Student: The target is the RNA polymerase sigma factor sigM from Clostridia, possibly just one domain of it, and the binder is an 81-residue minibinder.

Target sequence: MDHHLLEQLYDAYYHELYIYVYSLCKSHSAAEDILQETFLKAILSLPETHGNMRAWLYRVARNLTFNLMKRDKYRAESKLEPPIAQEDEPLEKLLRNETYQVLYEGITNLSKVKKEVLVMQYFSQLSLKEIAVIMHISPENVRVIASRARKELRTYMEGKEDDLS

Starting binder: MSKEEIEKIRELVEKYESGEISNEEFIKEAEKILKEESVKEFVKAMFDNDDDAEEDDENFKLIIAFGRLLSLLPYAILASQ

In silico complex, binder last:
């Protein structure tokens, strides 16, 4: 396998995948681990991939993220073991712009499906068609979810603006 | 939102993504652009642009440029620590 190709894929896609994964798991270290494994799987599976490598990378990263989140939720709910992953400081506290901080909080409060669609559409610059492929749903469903997610986010932010004023 | 500010955002994002500027340089410049008023205008444009139809117009391209800047800033901050 060509190590130069791996470096090109890494340079092209690392940042957008990181933001997507981080938005779901909220842990810098977990996001780095997930991306490292994502690109390792890409190397091992390149001969079998035919077509949209970008969408394939998102599917792999998505699966790894959901598996991690499922384990963390299970551990917390079992009360038999403490949660392994703990965030040291929420990203919101590192943001200096108050409106951006509220925006990020609003996105964090969305349901998983709505959060995925907004992040992939606006932060990852994925088309609705590409998002549909990644999430295994129709493009029409993605459009509806996106519209509903924006409306919920708007209501959240308008409520915060009134409280802060 | 001025066309000049949009072009400034696009240029900054391109420099960062190409590796021309560091995380610290990107953070410093992004925070100059992301004033409270500018972020409020972006949020309003995002919400108003989606009342019914939408997507492939000039306002959508502006929203995408701002969205890209806002997505990169958290990464640059976390990576610089």
């Amino acid at each position: 396998m060509d190590h130069h190709l791996l470096e090109q894929l890494y340079d092209a896609y690392y940042h957008e995948l990181y933001i997507y994964v981080y938005s779901l798991c909220k842990s810098h270290s977990a996001a780095e681990d997930i991306l490292q494994e994502t690109f390792l799987k890409a190397i091992l599976s390149l001969p079998e991939t035919h077509g949209n490598m970008r969408a394939w990378l998102y599917r792999v990263a998505r699966n790894l993220t959901f598996n991690l989140m499922k384990r963390d939720k299970y551990r917390a709910e079992s009360k038999l073991e403490p949660p392994i992953a703990q965030e040291d400081e929420p990203l919101e506290k590192l943001l200096r712009n108050e409106t951006y901080q509220v925006l990020y909080e609003g996105i964090t409060n969305l349901s998983k499906v709505k959060k995925e669609v907004l992040v992939m559409q606006y932060f990852s610059q994925l088309s609705l068609k590409e998002i549909a492929v990644i999430m295994h749903i129709s493009p029409e469903n993605v459009r509806v979810i996106a519209s509903r997610a924006r409306k919920e986010l708007r209501t959240y932010m308008e409520g915060k603006e009134d409280d802060l004023s | 939102m001025s066309k000049e500010e949009i072009e400034k955002i696009r240029e900054l994002v391109e420099k960062y993504e190409s590796g021309e500027i560091s995380n610290e340089e990107f953070i410093k410049e992004a925070e100059k652009i992301l004033k409270e008023e500018s972020v409020k205008e972006f949020v309003k444009a995002m919400f108003d642009n989606d009342d019914d139809a939408e997507e492939d117009d000039e306002n959508f391209k502006l929203i995408i440029a701002f969205g890209r800047l806002l997505s990169l800033l958290p990464y640059a901050i976390l990576a610089s620590q």

What is the site like?

Tutor: It is mostly helical. The target presents a patch around H15, Y18 and I19, a stretch from L91 to Y104, and surfaces around Y122, F123 and R150. All structures and binding outcomes here are computed predictions, not measurements.

Student: Binder I64 touches and hydrogen-bonds to target Q125, while binder L73 has no steady contact. What does I64->Q + L73->Y do to affinity?

Tutor: It raises predicted affinity, so this design becomes the incumbent. Q64 still touches Q125, and Y73 reaches target L95 and Y100. The ring probably adds buried surface, though neither replacement is tested alone.

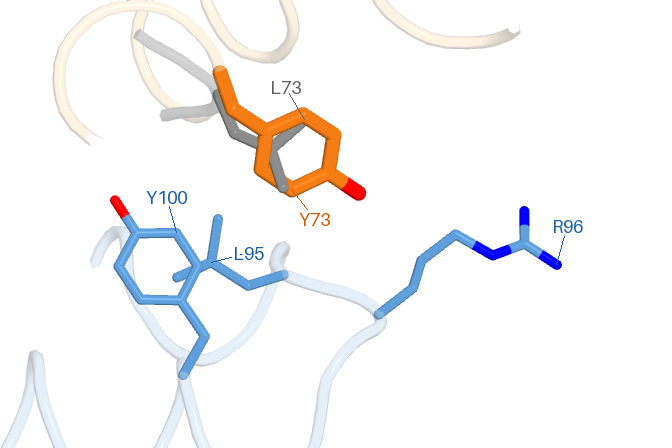
L73->Y near target L95, R96 and Y100, with the old side chain gray, the new one orange and the target's residues blue. Here and below, any dashes link polar atoms that lie close in one sampled model; some don't hold up in repeat predictions, and the text doesn't count them.

Student: Binder L70 rests against target Y100 and F123, and binder I77 against target L94. Would you keep L70->K + I77->F or drop it?

Tutor: Drop it; predicted binding suffers badly. The model cannot settle on a reliable placement. A charge among aromatic rings may be costly, but the bulkier F77 could also contribute.

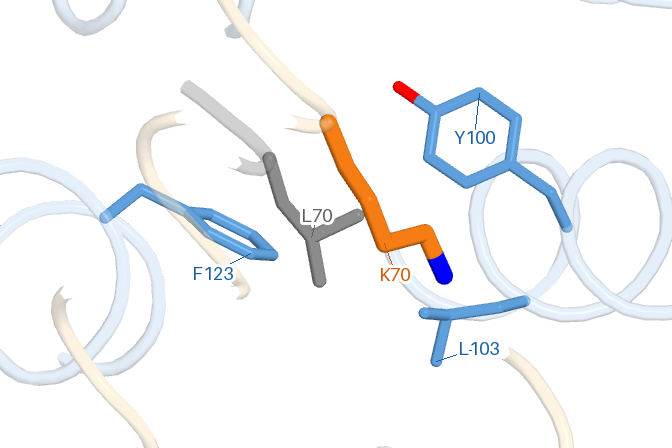
L70->K with target Y100, L103 and F123.

Student: Binder Y75 lies against target Y14, H15 and Y18. Would you expect L70->Y + Y75->L, again replacing the leucine beside target Y100, to help engagement?

Tutor: No, it should hinder engagement severely. Y70 adds target L94, while L75 trades target Y14 for I19. Crowding at 70 or losing the ring at 75 could explain it.

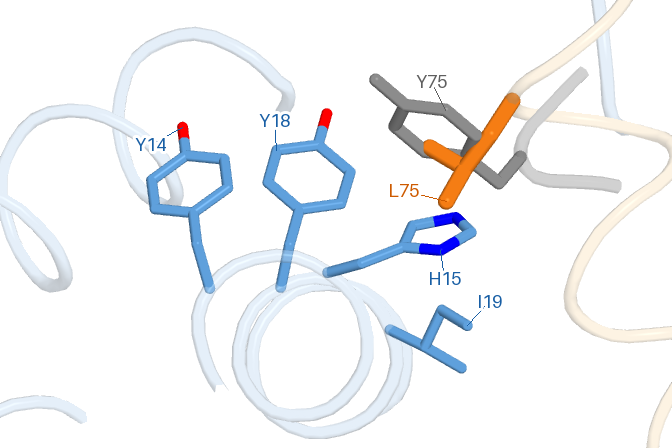
Y75->L with target Y14, H15, Y18 and I19.

Student: Binder D48 forms a salt bridge with target R154. Binder D51 forms one with target R150 and contacts Q121 and L128. If D48->V + D51->Q were the only difference from the incumbent, would binding stay the same?

Tutor: Yes, predicted binding is about the same, so the incumbent stays. V48 makes no lasting contact, while Q51 hydrogen-bonds to Q121 and R150. Those salt bridges seem dispensable, perhaps because hydrogen bonding compensates.

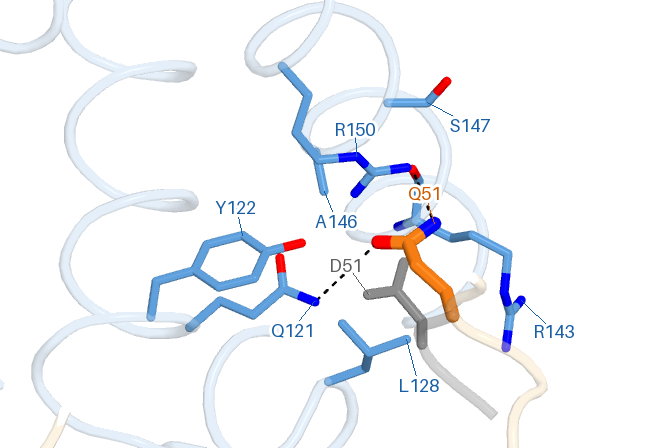
D51->Q with target Q121, L128, R143 and R150.

Student: Binder G67 only grazes target Y122, F123 and Q125, and binder Y75 covers target Y14, H15 and Y18. Is the binder worse after G67->Y + Y75->N?

Tutor: Yes, it is predicted to bind far worse. Y67 meets Y122 and F123, but N75 retains only Y18. Tyrosine may be too large where glycine fits, and asparagine probably covers too little.

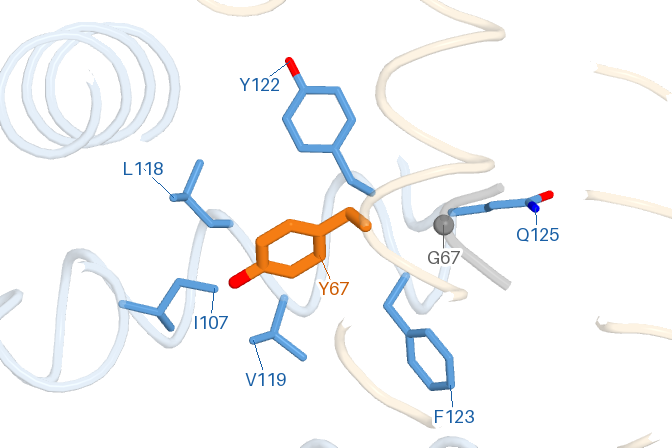
G67->Y with target Y122, F123 and Q125.

Student: Binder V39 nestles against target N97, T99 and Y100. What does V39->N do to affinity?

Tutor: It sharply reduces predicted affinity. N39 hydrogen-bonds to Y100, but the binder shifts, and its L34, K35 and E36 lose hydrogen bonds to target N97 and E98. Valine's nonpolar fit probably holds this region in register.

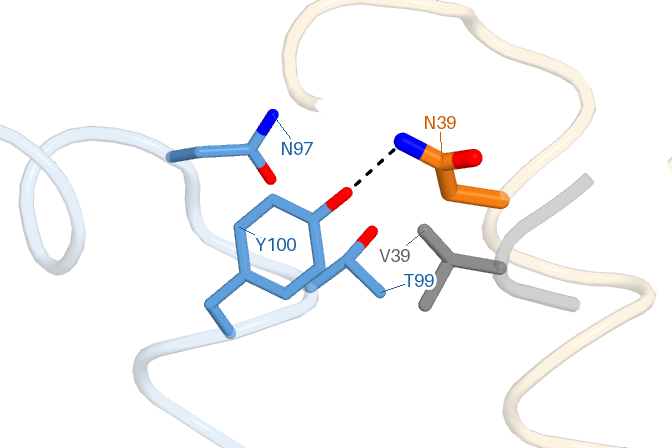
V39->N with target N97, T99 and Y100.

Student: Binder F42 touches target L103 and F123. Keep F42->Y or drop it?

Tutor: Either way; predicted binding hardly shifts, and the incumbent stays. Y42 keeps L103 but loses F123, suggesting that this contact matters little.

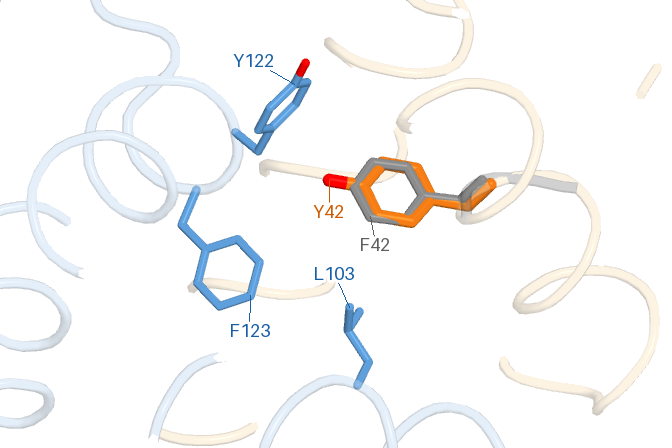
F42->Y with target L103, Y122 and F123.

Student: Binder E36 hydrogen-bonds to target E98 and T99, despite sharing E98's charge. Binder L78 touches target Y18, H28 and L91. Should E36->P + L78->F help?

Tutor: No, it should hinder engagement. F78 adds target Y22, but P36 merely brushes T99. Losing glutamate's hydrogen bonds is a plausible cause, although F78 may share responsibility.

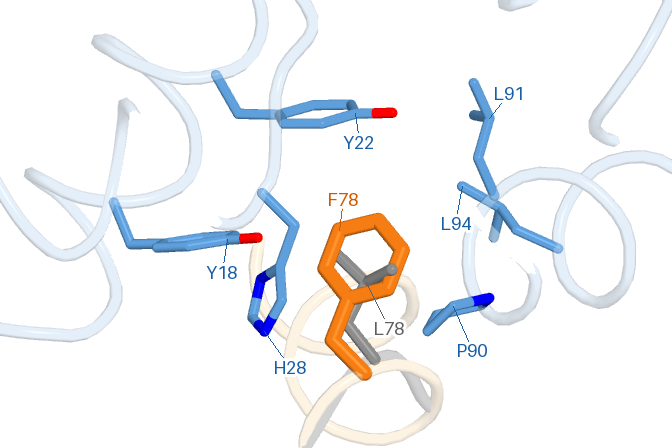
L78->F with target Y18, Y22, H28 and L91.

Student: Binder E17 skims target D11 and H15, and binder K40 leans on target T99. With E17->D + K40->E, would binding remain the same?

Tutor: No, predicted binding falls steeply. D17 remains peripheral and E40 hydrogen-bonds to T99, but the binder moves, losing hydrogen bonds to target N97 and E98. Extra negative charge near E98 may be responsible.

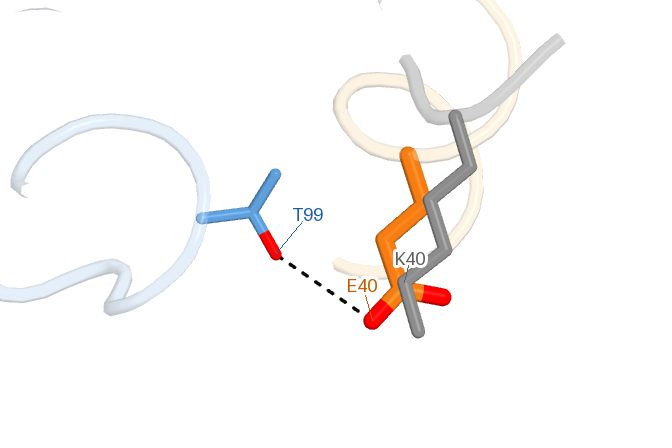
K40->E with target T99.

Student: Binder M46 lies against target L103 and Y122. Is the binder worse after M46->Y?

Tutor: Yes, it is predicted to bind worse. Y46 keeps Y122 and reaches target R150 and L153, but loses L103, as does binder V43. Flexible methionine probably fits this space better than a rigid ring.

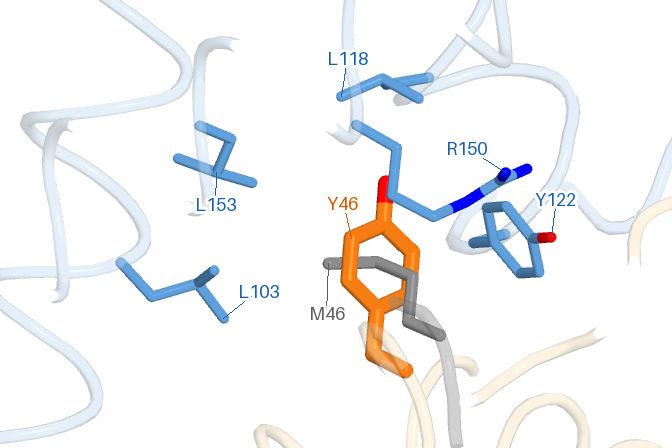
M46->Y with target L103, Y122, R150 and L153.

Student: Binder E55, in a loop, has no steady contact, and binder P74 touches target I19, L91 and Y100. What does E55->P + P74->F do to affinity?

Tutor: It raises predicted affinity, making this the incumbent. P55 stays clear of the target, while F74 meets target L91, L95, Y104 and F123. The ring likely fills a hydrophobic hollow, and removing proline may steady the helix. P55 could also help by stiffening its loop.

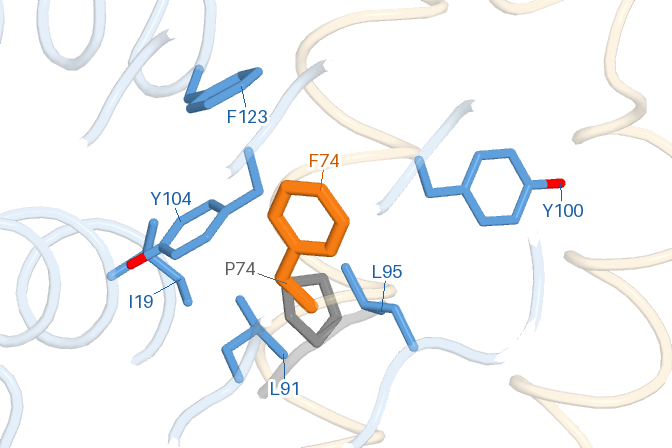
P74->F with target I19, L91, L95, Y100, Y104 and F123.

Student: Binder R68 now only brushes target Y122, F123 and Q125, while binder Y75 covers target Y14, H15, Y18 and I19. Keep R68->H + Y75->F or drop it?

Tutor: Either way; predicted binding is similar, so the incumbent stays. H68 touches Q125, and F75 keeps the same partners. Together with the leucine and asparagine designs, this suggests the ring matters more than its hydroxyl.

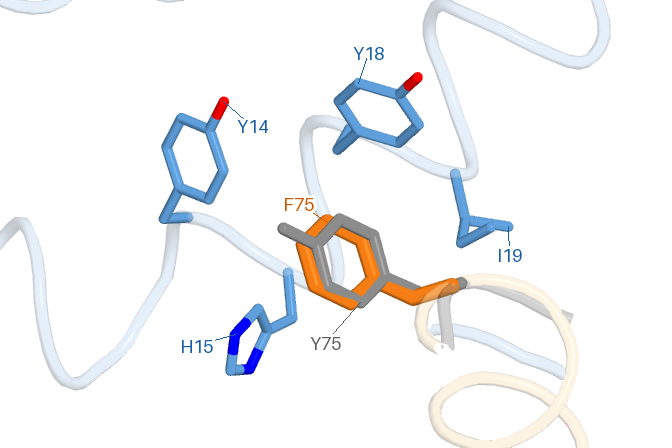
Y75->F with target Y14, H15, Y18 and I19.

Student: Binder F42 now scarcely reaches target L103, and binder R68 still skirts target Y122, F123 and Q125. Would you expect F42->I + R68->K to help?

Tutor: No, predicted engagement seems unaffected, and neither is carried forward. I42 has no steady contact, and K68 stays at the fringe, near target E16. Both positions appear fairly tolerant.

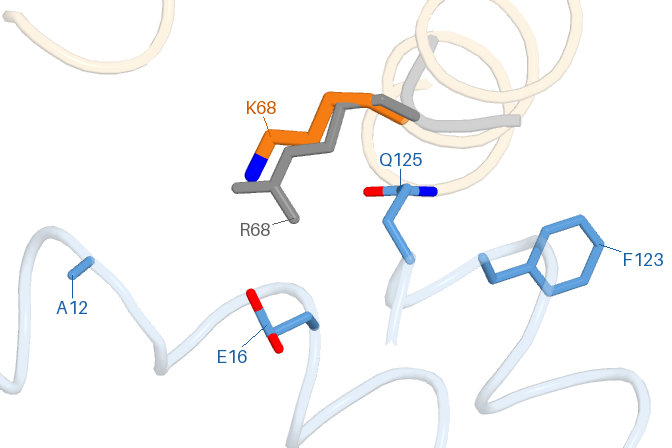
R68->K with target A12, E16, F123 and Q125.

Student: Binder D51 contacts target Q121, L128 and R150, and binder R68 has those same glancing contacts. With D51->G + R68->D, would binding remain the same?

Tutor: No, it is predicted to decrease. Both new residues hardly touch the target. Unlike glutamine, glycine offers no side-chain hydrogen bonds at 51, and D68 may be repelled by target E16. Either could account for the decline.

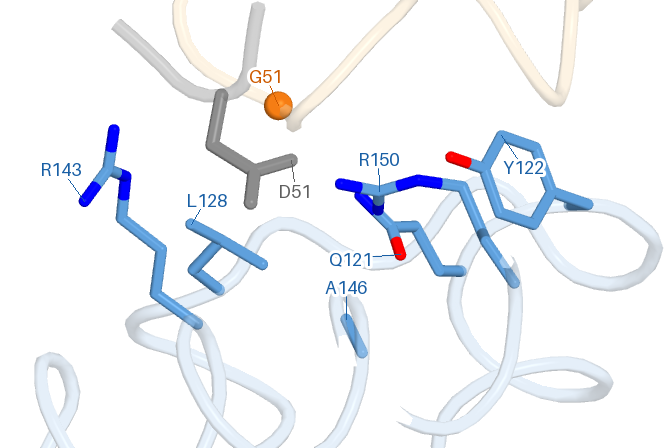
D51->G with target Q121, L128, R143 and R150.

Student: Binder N49, in a loop, touches and hydrogen-bonds to target Y122. Is the binder worse after N49->T?

Tutor: No, it is predicted to bind better and becomes the incumbent. T49 has no steady target contact, though binder F42 regains target L103. The contacts don't really explain the gain; the loop may simply settle better.

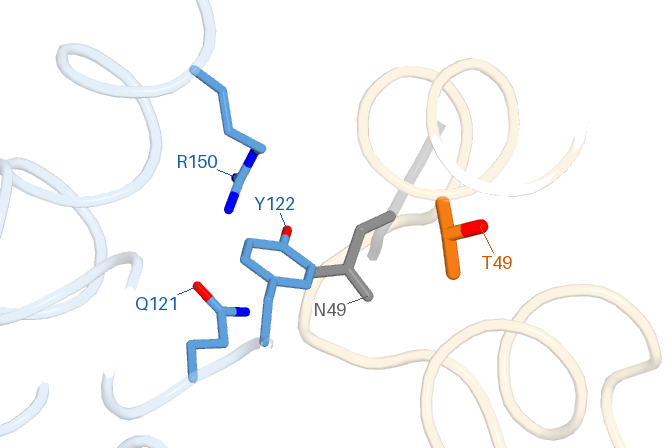
N49->T with target Q121, Y122 and R150.

Student: Which design is best overall?

Tutor: That one, carrying N49->T + E55->P + I64->Q + L73->Y + P74->F. It is predicted to bind far better than the start, with a confidently modelled interface.

Final binder: MSKEEIEKIRELVEKYESGEISNEEFIKEAEKILKEESVKEFVKAMFDTDDDAEPDDENFKLIQAFGRLLSLYFYAILASQ

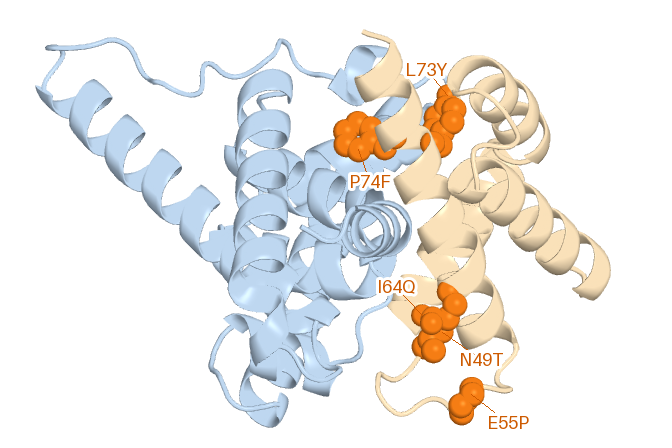
The whole final complex, with the target pale blue, the binder pale orange and side chains that differ from the start as orange spheres.

Student: What does this target want from a binder?

Tutor: The predictions favor a hydrophobic, aromatic face on the binder's fourth helix: L70 and Y73 against target Y100, F74 among target L91, L95 and Y104, and tyrosine or phenylalanine at 75 over target H15 and Y18.

On the third helix, they favor compact, nonpolar V39 and flexible M46, with E36 hydrogen-bonding to target E98 and T99. In the following loop, they favor threonine at 49 and a hydrogen-bonding side chain at 51, facing target Q121 and R150. Binder positions 42, 48 and 68 allow some variety.

They argue against asparagine at binder position 39 and tyrosine at 46. Less certainly, since these come in pairs, they discourage tyrosine at 67, lysine or tyrosine at 70, losing the ring at 75, proline at 36, glycine at 51 and acids at 40 or 68.